A nanobody against PTS lactose/cellobiose transporter subunit IIA

The surface this nanobody covers on PTS lactose/cellobiose transporter subunit IIA is mostly helical. It combines a patch of leucine, phenylalanine and isoleucine with small polar side chains, a methionine, a tyrosine and several charged residues. All structures and binding outcomes here are computed predictions, and none comes from an experiment.

Target sequence: MEGLELICFNIISSVGMAKSSYVEAMRAAAKGDYEESAAKMKEGDGYYSKGHDAHLELLSNEANGAELNAGVILMHAEDQMMAAETVRLMAEENIKLYRKIQELEGR

Starting nanobody sequence: QVQLVESGGGLVQPGGSLRLSCAASGFTDSPYVDGWFRQDPGKEREFVAALDQDGIIAAYADSVKGRFTISRDNAKNTLYLQMNNPKPEDTAVYYCARGRKGVNIGKPSEIDYWGQGTQVTVSS

Backbone model:
């Protein structure tokens, strides 16, 4: 069983990569490269899923009676997961806006 | 060819100190997540410490927290484990590990690269 600190470390690492991928997806869309944008969104979802799997391990440990005493690193891991989810939502909406701008400008 | 080479192992007295090094070569780019594991004969490899791709966040096994410090010198592409106040229980073969972005560094089955190991013996 992994220690609580290591679980939090893995959450932070994985969702940090997810966040970076979603930002890259928005930047690709801004340049009109929607194929690259979609690839980066999928890449980000892969990293987020790994962070979510690590979070499930944390929940499994708690359900089995393990004490949670992580303090600040646990709070940081949770806020980074929420941040990655928020960036994903913003990326989806941002990409839709770039597509609409492209349509309004014509071909 | 990618390669991780550990060095610095040996005999140390309890309460002393020892610094392990892991020289990485042949890796092309991209941030990696680095770690140290150790293994007693007949047992599974045990997580010791990890350092994130930026070198800012570290995680330690409870058994070594406060005594061991992981660090990386990016200019030398070398990972370190500073072992202060070692105990006889720390006797093991120590392995350098490197995982690509997004791996669970605490799960040996997800580790992409391993060194050959260096023996650390803490006299009783």
């Amino acid at each position: 069983m992994e220690g609580l600190e290591l679980i939090c470390f893995n959450i932070i690492s994985s969702v940090g990569m997810a966040k970076s991928s979603y930002v890259e997806a928005m930047r690709a869309a801004a340049k009109g490269d929607y194929e690259e944008s979609a690839a980066k969104m999928k890449e980000g979802d892969g990293y987020y899923s790994k962070g979510h799997d690590a979070h499930l391990e944390l929940l499994s440990n708690e359900a089995n009676g393990a004490e949670l005493n992580a303090g600040v690193i646990l709070m940081h891991a949770e806020d980074q997961m929420m941040a990655a989810e928020t960036v994903r939502l913003m990326a989806e909406e941002n990409i839709k806006l770039y597509r609409k701008i492209q349509e309004l400008e014509g071909r | 060819q990618v390669q991780l080479v550990e060095s610095g192992g040996g005999l140390v007295q309890p309460g002393g100190s020892l610094r392990l090094s892991c020289a990485a070569s042949g890796f092309t780019d991209s941030p990696y997540v680095d770690g140290w594991f150790r293994q007693d004969p007949g047992k599974e490899r045990e997580f010791v410490a990890a350092l994130d791709q930026d070198g800012i966040i570290a995680a330690y096994a409870d058994s070594v927290k406060g005594r061991f410090t992981i660090s990386r010198d990016n200019a030398k592409n070398t990972l370190y484990l500073q072992m202060n106040n070692p105990k006889p229980e720390d006797t093991a073969v120590y392995y350098c590990a490197r995982g690509r972005k997004g791996v669970n560094i605490g799960k040996p089955s997800e580790i992409d690269y391993w060194g050959q190991g260096t023996q650390v013996t803490v006299s009783s």

Residues are numbered sequentially along each chain, not by an antibody scheme. At the start, binder residues V33 in CDR1, A50, D52, I57 and A59 in CDR2, and I105 in CDR3 gather around target F9. In the binder's framework, F47 rests on target L6 and K65 forms a salt bridge with target E5. Each mutant is built on the best design so far, called the running best.

The first mutant combines A50G and I57F in CDR2 with G102L in CDR3. Binder A50 lies against target F9, I57 against target F9 and I12, and G102 grazes target Y47 and K50. Computed scoring places the mutant about level with the running best. G50 retains little contact with F9, F57 moves to target H76, and L102 makes a backbone hydrogen bond to target S14. The new contacts may offset the lost packing, and the substitutions are not kept.

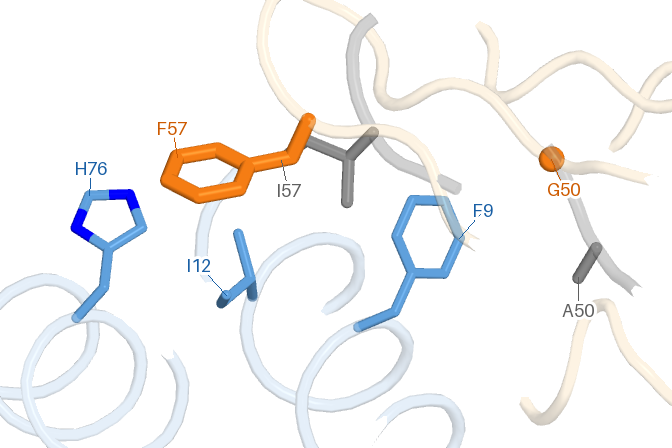
I57F and A50G beside target F9, I12 and H76, with old side chains gray, new ones orange and target residues blue. These views use one predicted model apiece and draw its polar contacts as dashes; some don't hold up in repeat predictions, and the text doesn't count them.

D52K reverses the charge of a CDR2 residue that rests on target F9. With the running best as the baseline, it lowers predicted affinity. The mutant cannot be placed reliably on the target, so its contacts are unknown. A long, charged lysine probably fits poorly beside an aromatic ring in a crowded interface.

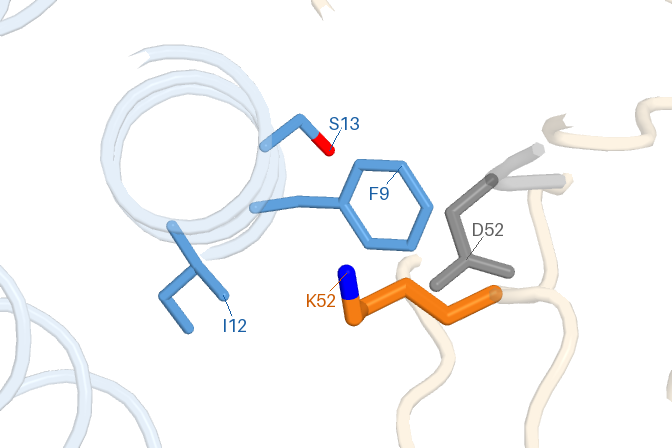
D52K with target F9, I12 and S13.

A50D and Q53N alter two CDR2 residues, an alanine touching target F9 and a glutamine hydrogen-bonded to target S13. If you make both substitutions, predicted binding goes down sharply. No dependable complex emerges. Burying a carboxylate beside F9 could be costly, and the shorter asparagine may not reach S13, but the two effects cannot be separated.

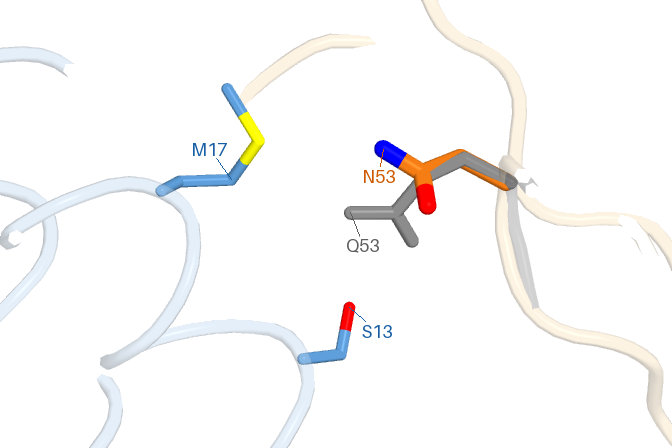
Q53N, laid onto the earlier design's pose, with target S13 and M17.

Next come D52V in CDR2, where aspartate touches target F9, and G102T in CDR3, where glycine brushes target Y47 and K50. The binder carrying both is predicted to outperform the running best, and takes its place. V52 sits against target F9 and S13, while T102 has no lasting contact. Binder P31 also gains packing with target Y47, and binder V103 with target K50. Valine plausibly suits F9 because it is compact and has no charge to strip of water, although this pair does not isolate its effect.

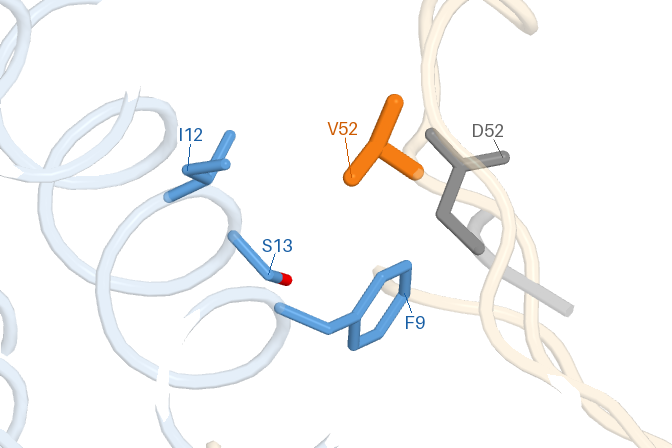
D52V with target F9, I12 and S13.

S30G, I57V and K107R change one residue in each CDR. Binder S30 skims target K40 and E43, I57 contacts target F9, I12 and H76, and K107 has no steady partner. With these substitutions, the binder is expected to bind more tightly, and all three are carried forward. G30 makes no stable contact, V57 keeps F9 and I12, and R107 just reaches target E57. Binder V103 gains target M17, while binder D62 comes close to the like-charged target E2. A better fit of the smaller valine or the longer reach of arginine may outweigh that repulsion.

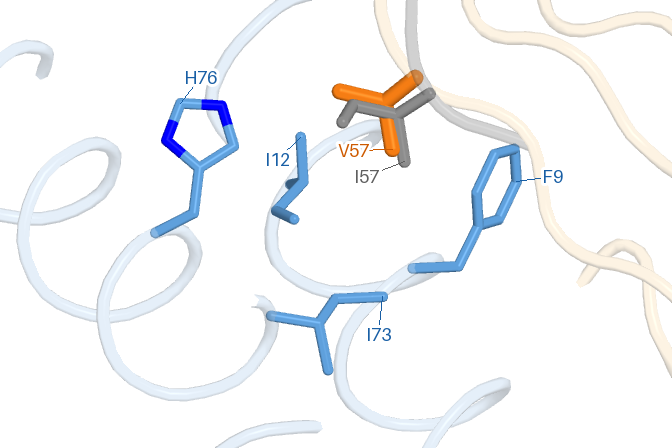
I57V with target F9, I12, I73 and H76.

V52M in CDR2 is joined by R100I and K101Y in CDR3. Binder V52 touches target F9 and S13, R100 has a backbone hydrogen bond to target Y47, and K101 grazes target K50. Scoring of the modelled complex places this mutant far below the running best. M52 adds target I12 and Y101 meets Y47, but I100 loses the hydrogen bond and only brushes target M17. Binder A59 and Y60 gain contacts around target E5, whereas binder P31 leaves M17 and Y47 and binder V57 leaves I12. This suggests that the binder shifts, giving up more useful contacts than it gains.

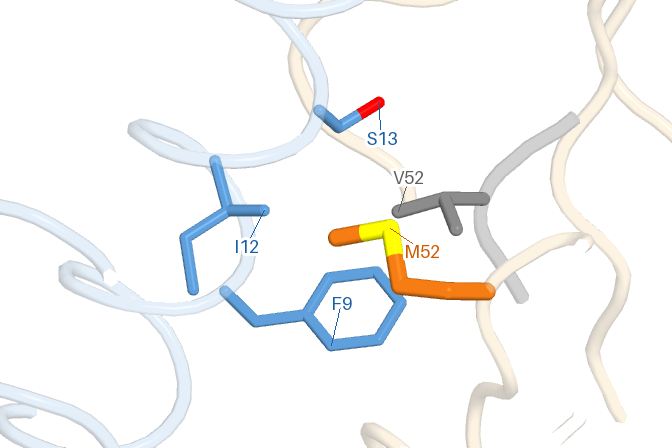
V52M with target F9, I12 and S13.

P31N in CDR1 and V103A in CDR3 replace residues that both lie against target M17 and Y47, with V103 also touching target S14 and K50. Relative to the running best, the pair lowers computed affinity. N31 keeps its packing and hydrogen-bonds to target S20, S21 and the M17 backbone. A103 settles on target S13, S14 and M17, with a backbone hydrogen bond to S13, but leaves Y47 and K50. New hydrogen bonds largely replace bonds to water, so they may not repay the loss of proline's rigidity or valine's bulk.

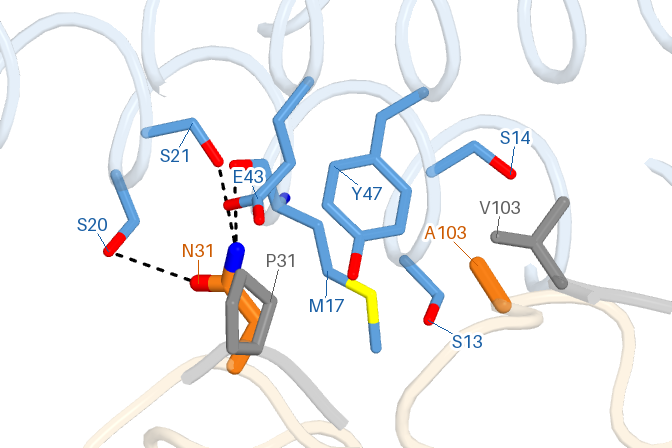
P31N and V103A with target S13, S14, M17, S20, S21, E43 and Y47.

T102G restores the original glycine at a CDR3 position where threonine has no steady target contact. If you make this substitution, predicted binding goes up, and the mutant becomes the running best. G102 has no steady contact either, but target E2 gains a hydrogen bond from binder N104 and a salt bridge from binder R107. Binder D62 is also no longer close to the like charges of target E2 and E5. Glycine probably acts indirectly, allowing a loop shape that positions other residues well.

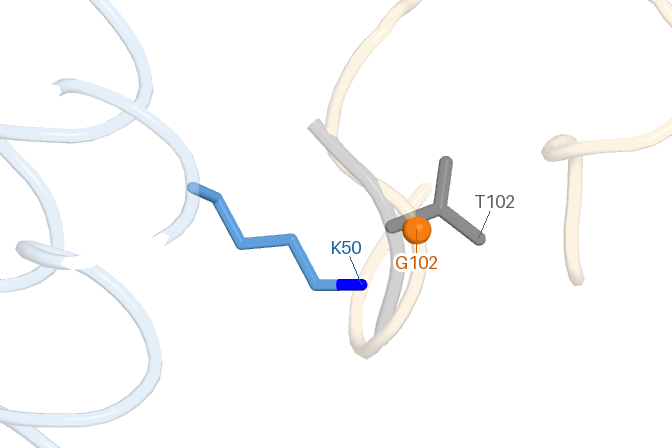
T102G with target K50.

V103N, N104Q and I105H rewrite a stretch of CDR3. Binder V103 now lightly touches target N10 and S14, N104 hydrogen-bonds to target E2 and N10, and I105 rests on target F9 with a backbone hydrogen bond to N10. The binder carrying all three is predicted to underperform the running best by a wide margin. Its placement is uncertain. A polar histidine beside F9 and a longer amide at position 104 could each disturb a closely fitted segment.

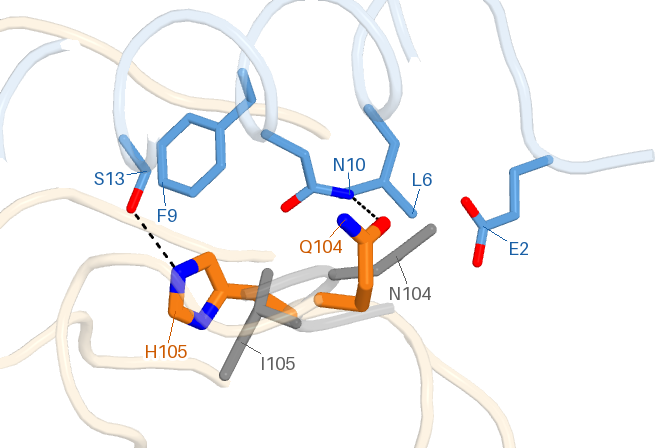
I105H and N104Q with target E2, L6, F9, N10 and S13.

G106L adds a side chain to a CDR3 glycine that skims target L6 and N10. With it, the binder is expected to bind less tightly. L106 does pack against L6, but binder I105 loses its backbone hydrogen bond to N10, and binder R107 loses a salt bridge that the running best makes with target E57. Making room for leucine seems to displace its neighbours.

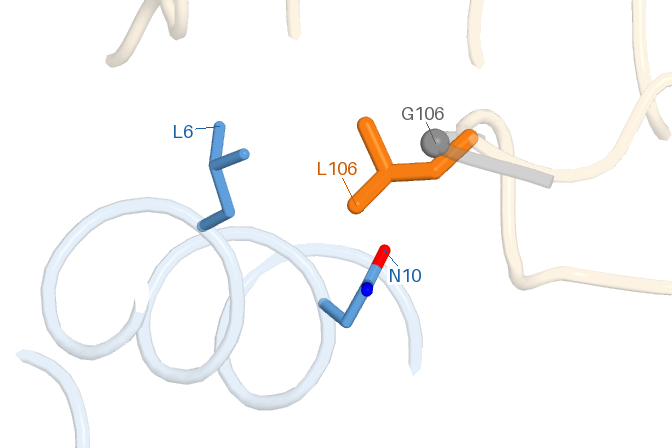
G106L with target L6 and N10.

A50V enlarges the CDR2 residue against target F9, and R107I replaces the CDR3 arginine that pairs with target E2 and E57. Computed scoring puts the pair far below the running best. There is no trustworthy structure to inspect. Isoleucine cannot form salt bridges and valine may crowd F9, so either could be responsible.

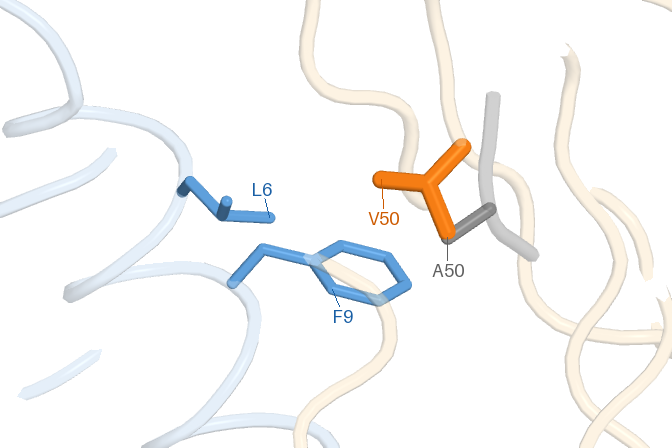
A50V with target L6 and F9.

R100Y changes the CDR3 residue whose backbone hydrogen-bonds to target Y47. Taking the running best as the baseline, it lowers predicted affinity. Y100 keeps that bond, and binder V33 and K101 gain contacts with target M17 and K50, respectively. However, binder N104 loses target E2 and binder R107 loses target E57, which suggests that the cost is paid further along the loop.

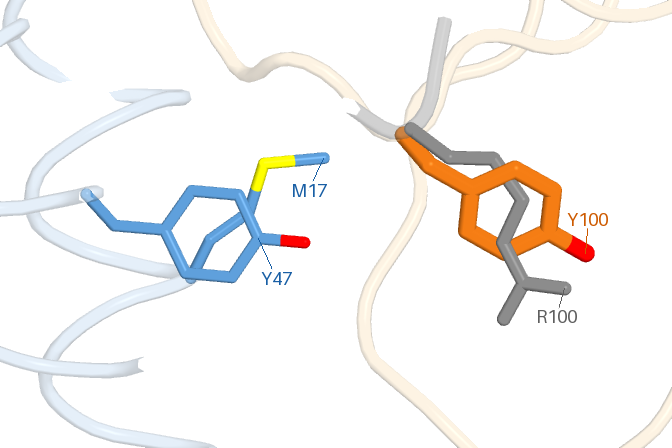
R100Y with target M17 and Y47.

Y32N replaces a CDR1 tyrosine that only brushes target M17. If you make this substitution, modelled binding falls steeply. N32 still brushes M17, but binder P31 loses target Y47 and binder R107 loses its salt bridge to target E57. The direct contact does not explain so large a change, and the aromatic ring may instead support the binder's own loops.

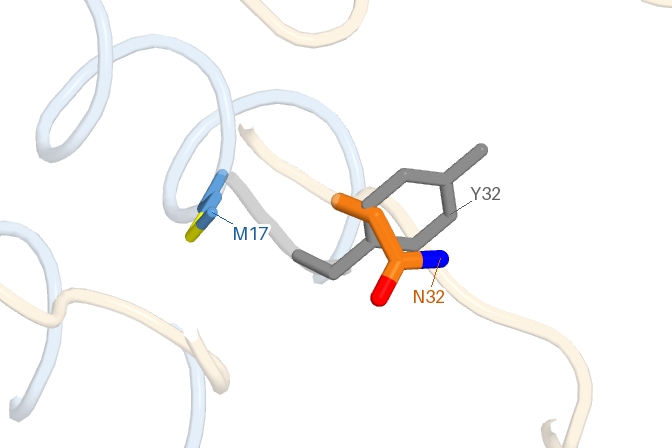
Y32N with target M17.

L51V, V52R and V57A all fall in CDR2. Binder L51 grazes target F9, while V52 and V57 press against it and also touch target S13 and I12, respectively. The binder carrying this set is predicted to fall far short of the running best. No reliable binding arrangement is found. Arginine at position 52 is a plausible cause, echoing the lysine there, though the two smaller side chains may contribute.

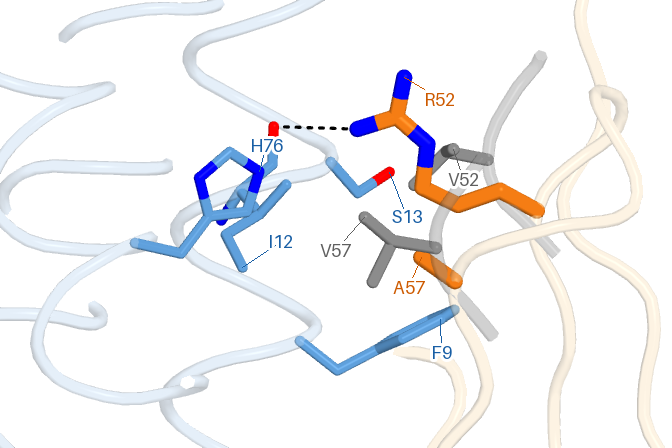
V52R and V57A with target F9, I12, S13 and H76.

A50R in CDR2 comes with R100W and I105L in CDR3. Binder A50 and I105 both contact target F9, and the backbones of R100 and I105 bond to target Y47 and N10, respectively. With these substitutions, the binder is expected to bind much less tightly. Its contacts cannot be assigned with confidence. Arginine is probably too large for the space alanine fills, but the CDR3 changes could also matter.

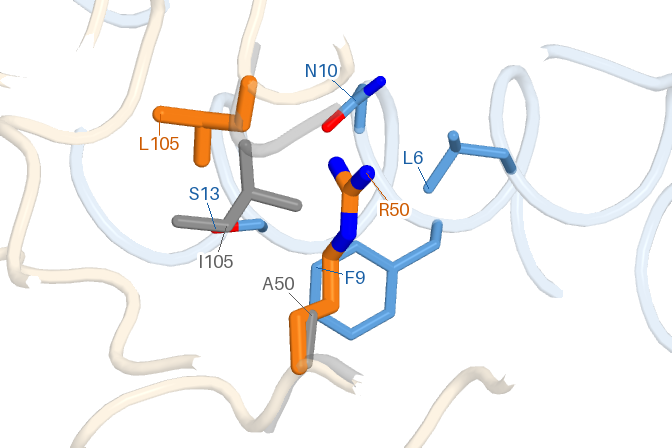
A50R and I105L, laid onto the earlier design's pose, with target L6, F9, N10 and S13.

Y32K, L51F and N104D span the three CDRs. Binder Y32 and L51 have marginal contact with target M17 and F9, respectively, while N104 hydrogen-bonds to target E2 and N10. Scoring predicts binding far below that of the running best, and the complex is too uncertain to read. Removing the tyrosine is already costly in Y32N, and aspartate may add repulsion from E2.

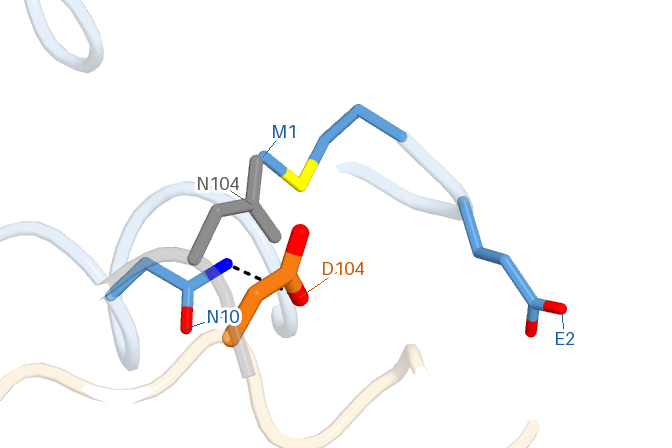
N104D with target M1, E2 and N10.

V57A and N104D are now paired, altering the CDR2 valine on target F9 and I12 and the CDR3 asparagine bonded to target E2 and N10. Against the running best, they lower predicted affinity. A57 keeps both partners, but D104 bonds only to N10. Binder R107 loses both salt bridges and binder D62 again nears E2, although binder V33 and K101 gain contacts. An added negative charge near this acidic part of the target is a likely cause, with thinner packing by alanine also possible.

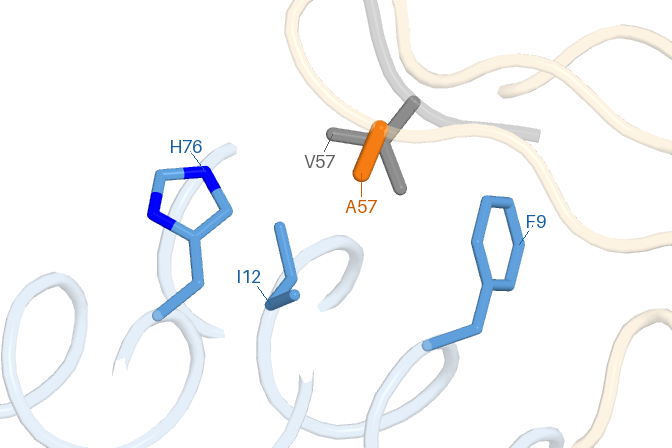
V57A with target F9, I12 and H76.

V57I returns isoleucine to the CDR2 position on target F9 and I12, while K101T replaces a CDR3 lysine that skims target K50. If you make both substitutions, predicted binding goes down sharply. No credible placement emerges, and the earlier contacts do not explain the size of the drop. Isoleucine is accommodated in the starting design, so either its surroundings have changed or the lysine matters more than its light contact suggests.

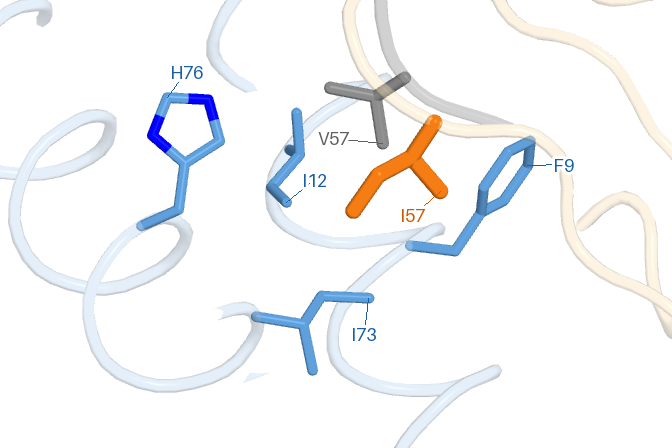
V57I with target F9, I12, I73 and H76.

The overall best design is the one produced by T102G. It differs from the start by S30G, D52V, I57V and K107R and is predicted to bind far better, with moderate confidence in the modelled interface.

Final sequence: QVQLVESGGGLVQPGGSLRLSCAASGFTDGPYVDGWFRQDPGKEREFVAALVQDGIVAAYADSVKGRFTISRDNAKNTLYLQMNNPKPEDTAVYYCARGRKGVNIGRPSEIDYWGQGTQVTVSS

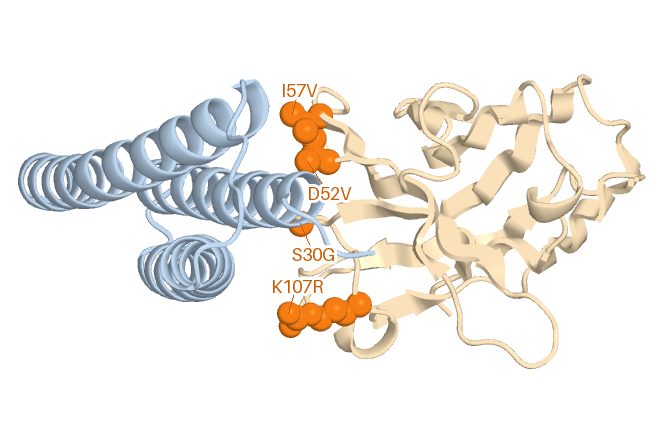
The whole final complex, with the target pale blue, the binder pale orange and the side chains that differ from the start as orange spheres.

The predictions favor a binder that surrounds target F9 with compact, nonpolar side chains: V33, A50, V52, V57, A59 and I105. Framework F47 and K65 flank this core on target L6 and E5. Toward target M17 and Y47, they favor binder P31 with tyrosine beside it at position 32, and arginine at position 100. Target E2, N10 and E57 are best met by a neutral amide at binder position 104 and a positive arginine at 107, with glycines at 102 and 106 apparently letting CDR3 take the necessary shape. Several of these preferences rest on combined substitutions and are correspondingly less certain.

The predictions disfavor charge or bulk at binder positions 50 and 52, negative charge near target E2 and E5, and loss of the binder's Y32 ring. They also argue against gaining a local contact at the expense of the hydrogen bonds and salt bridges that CDR3 already makes.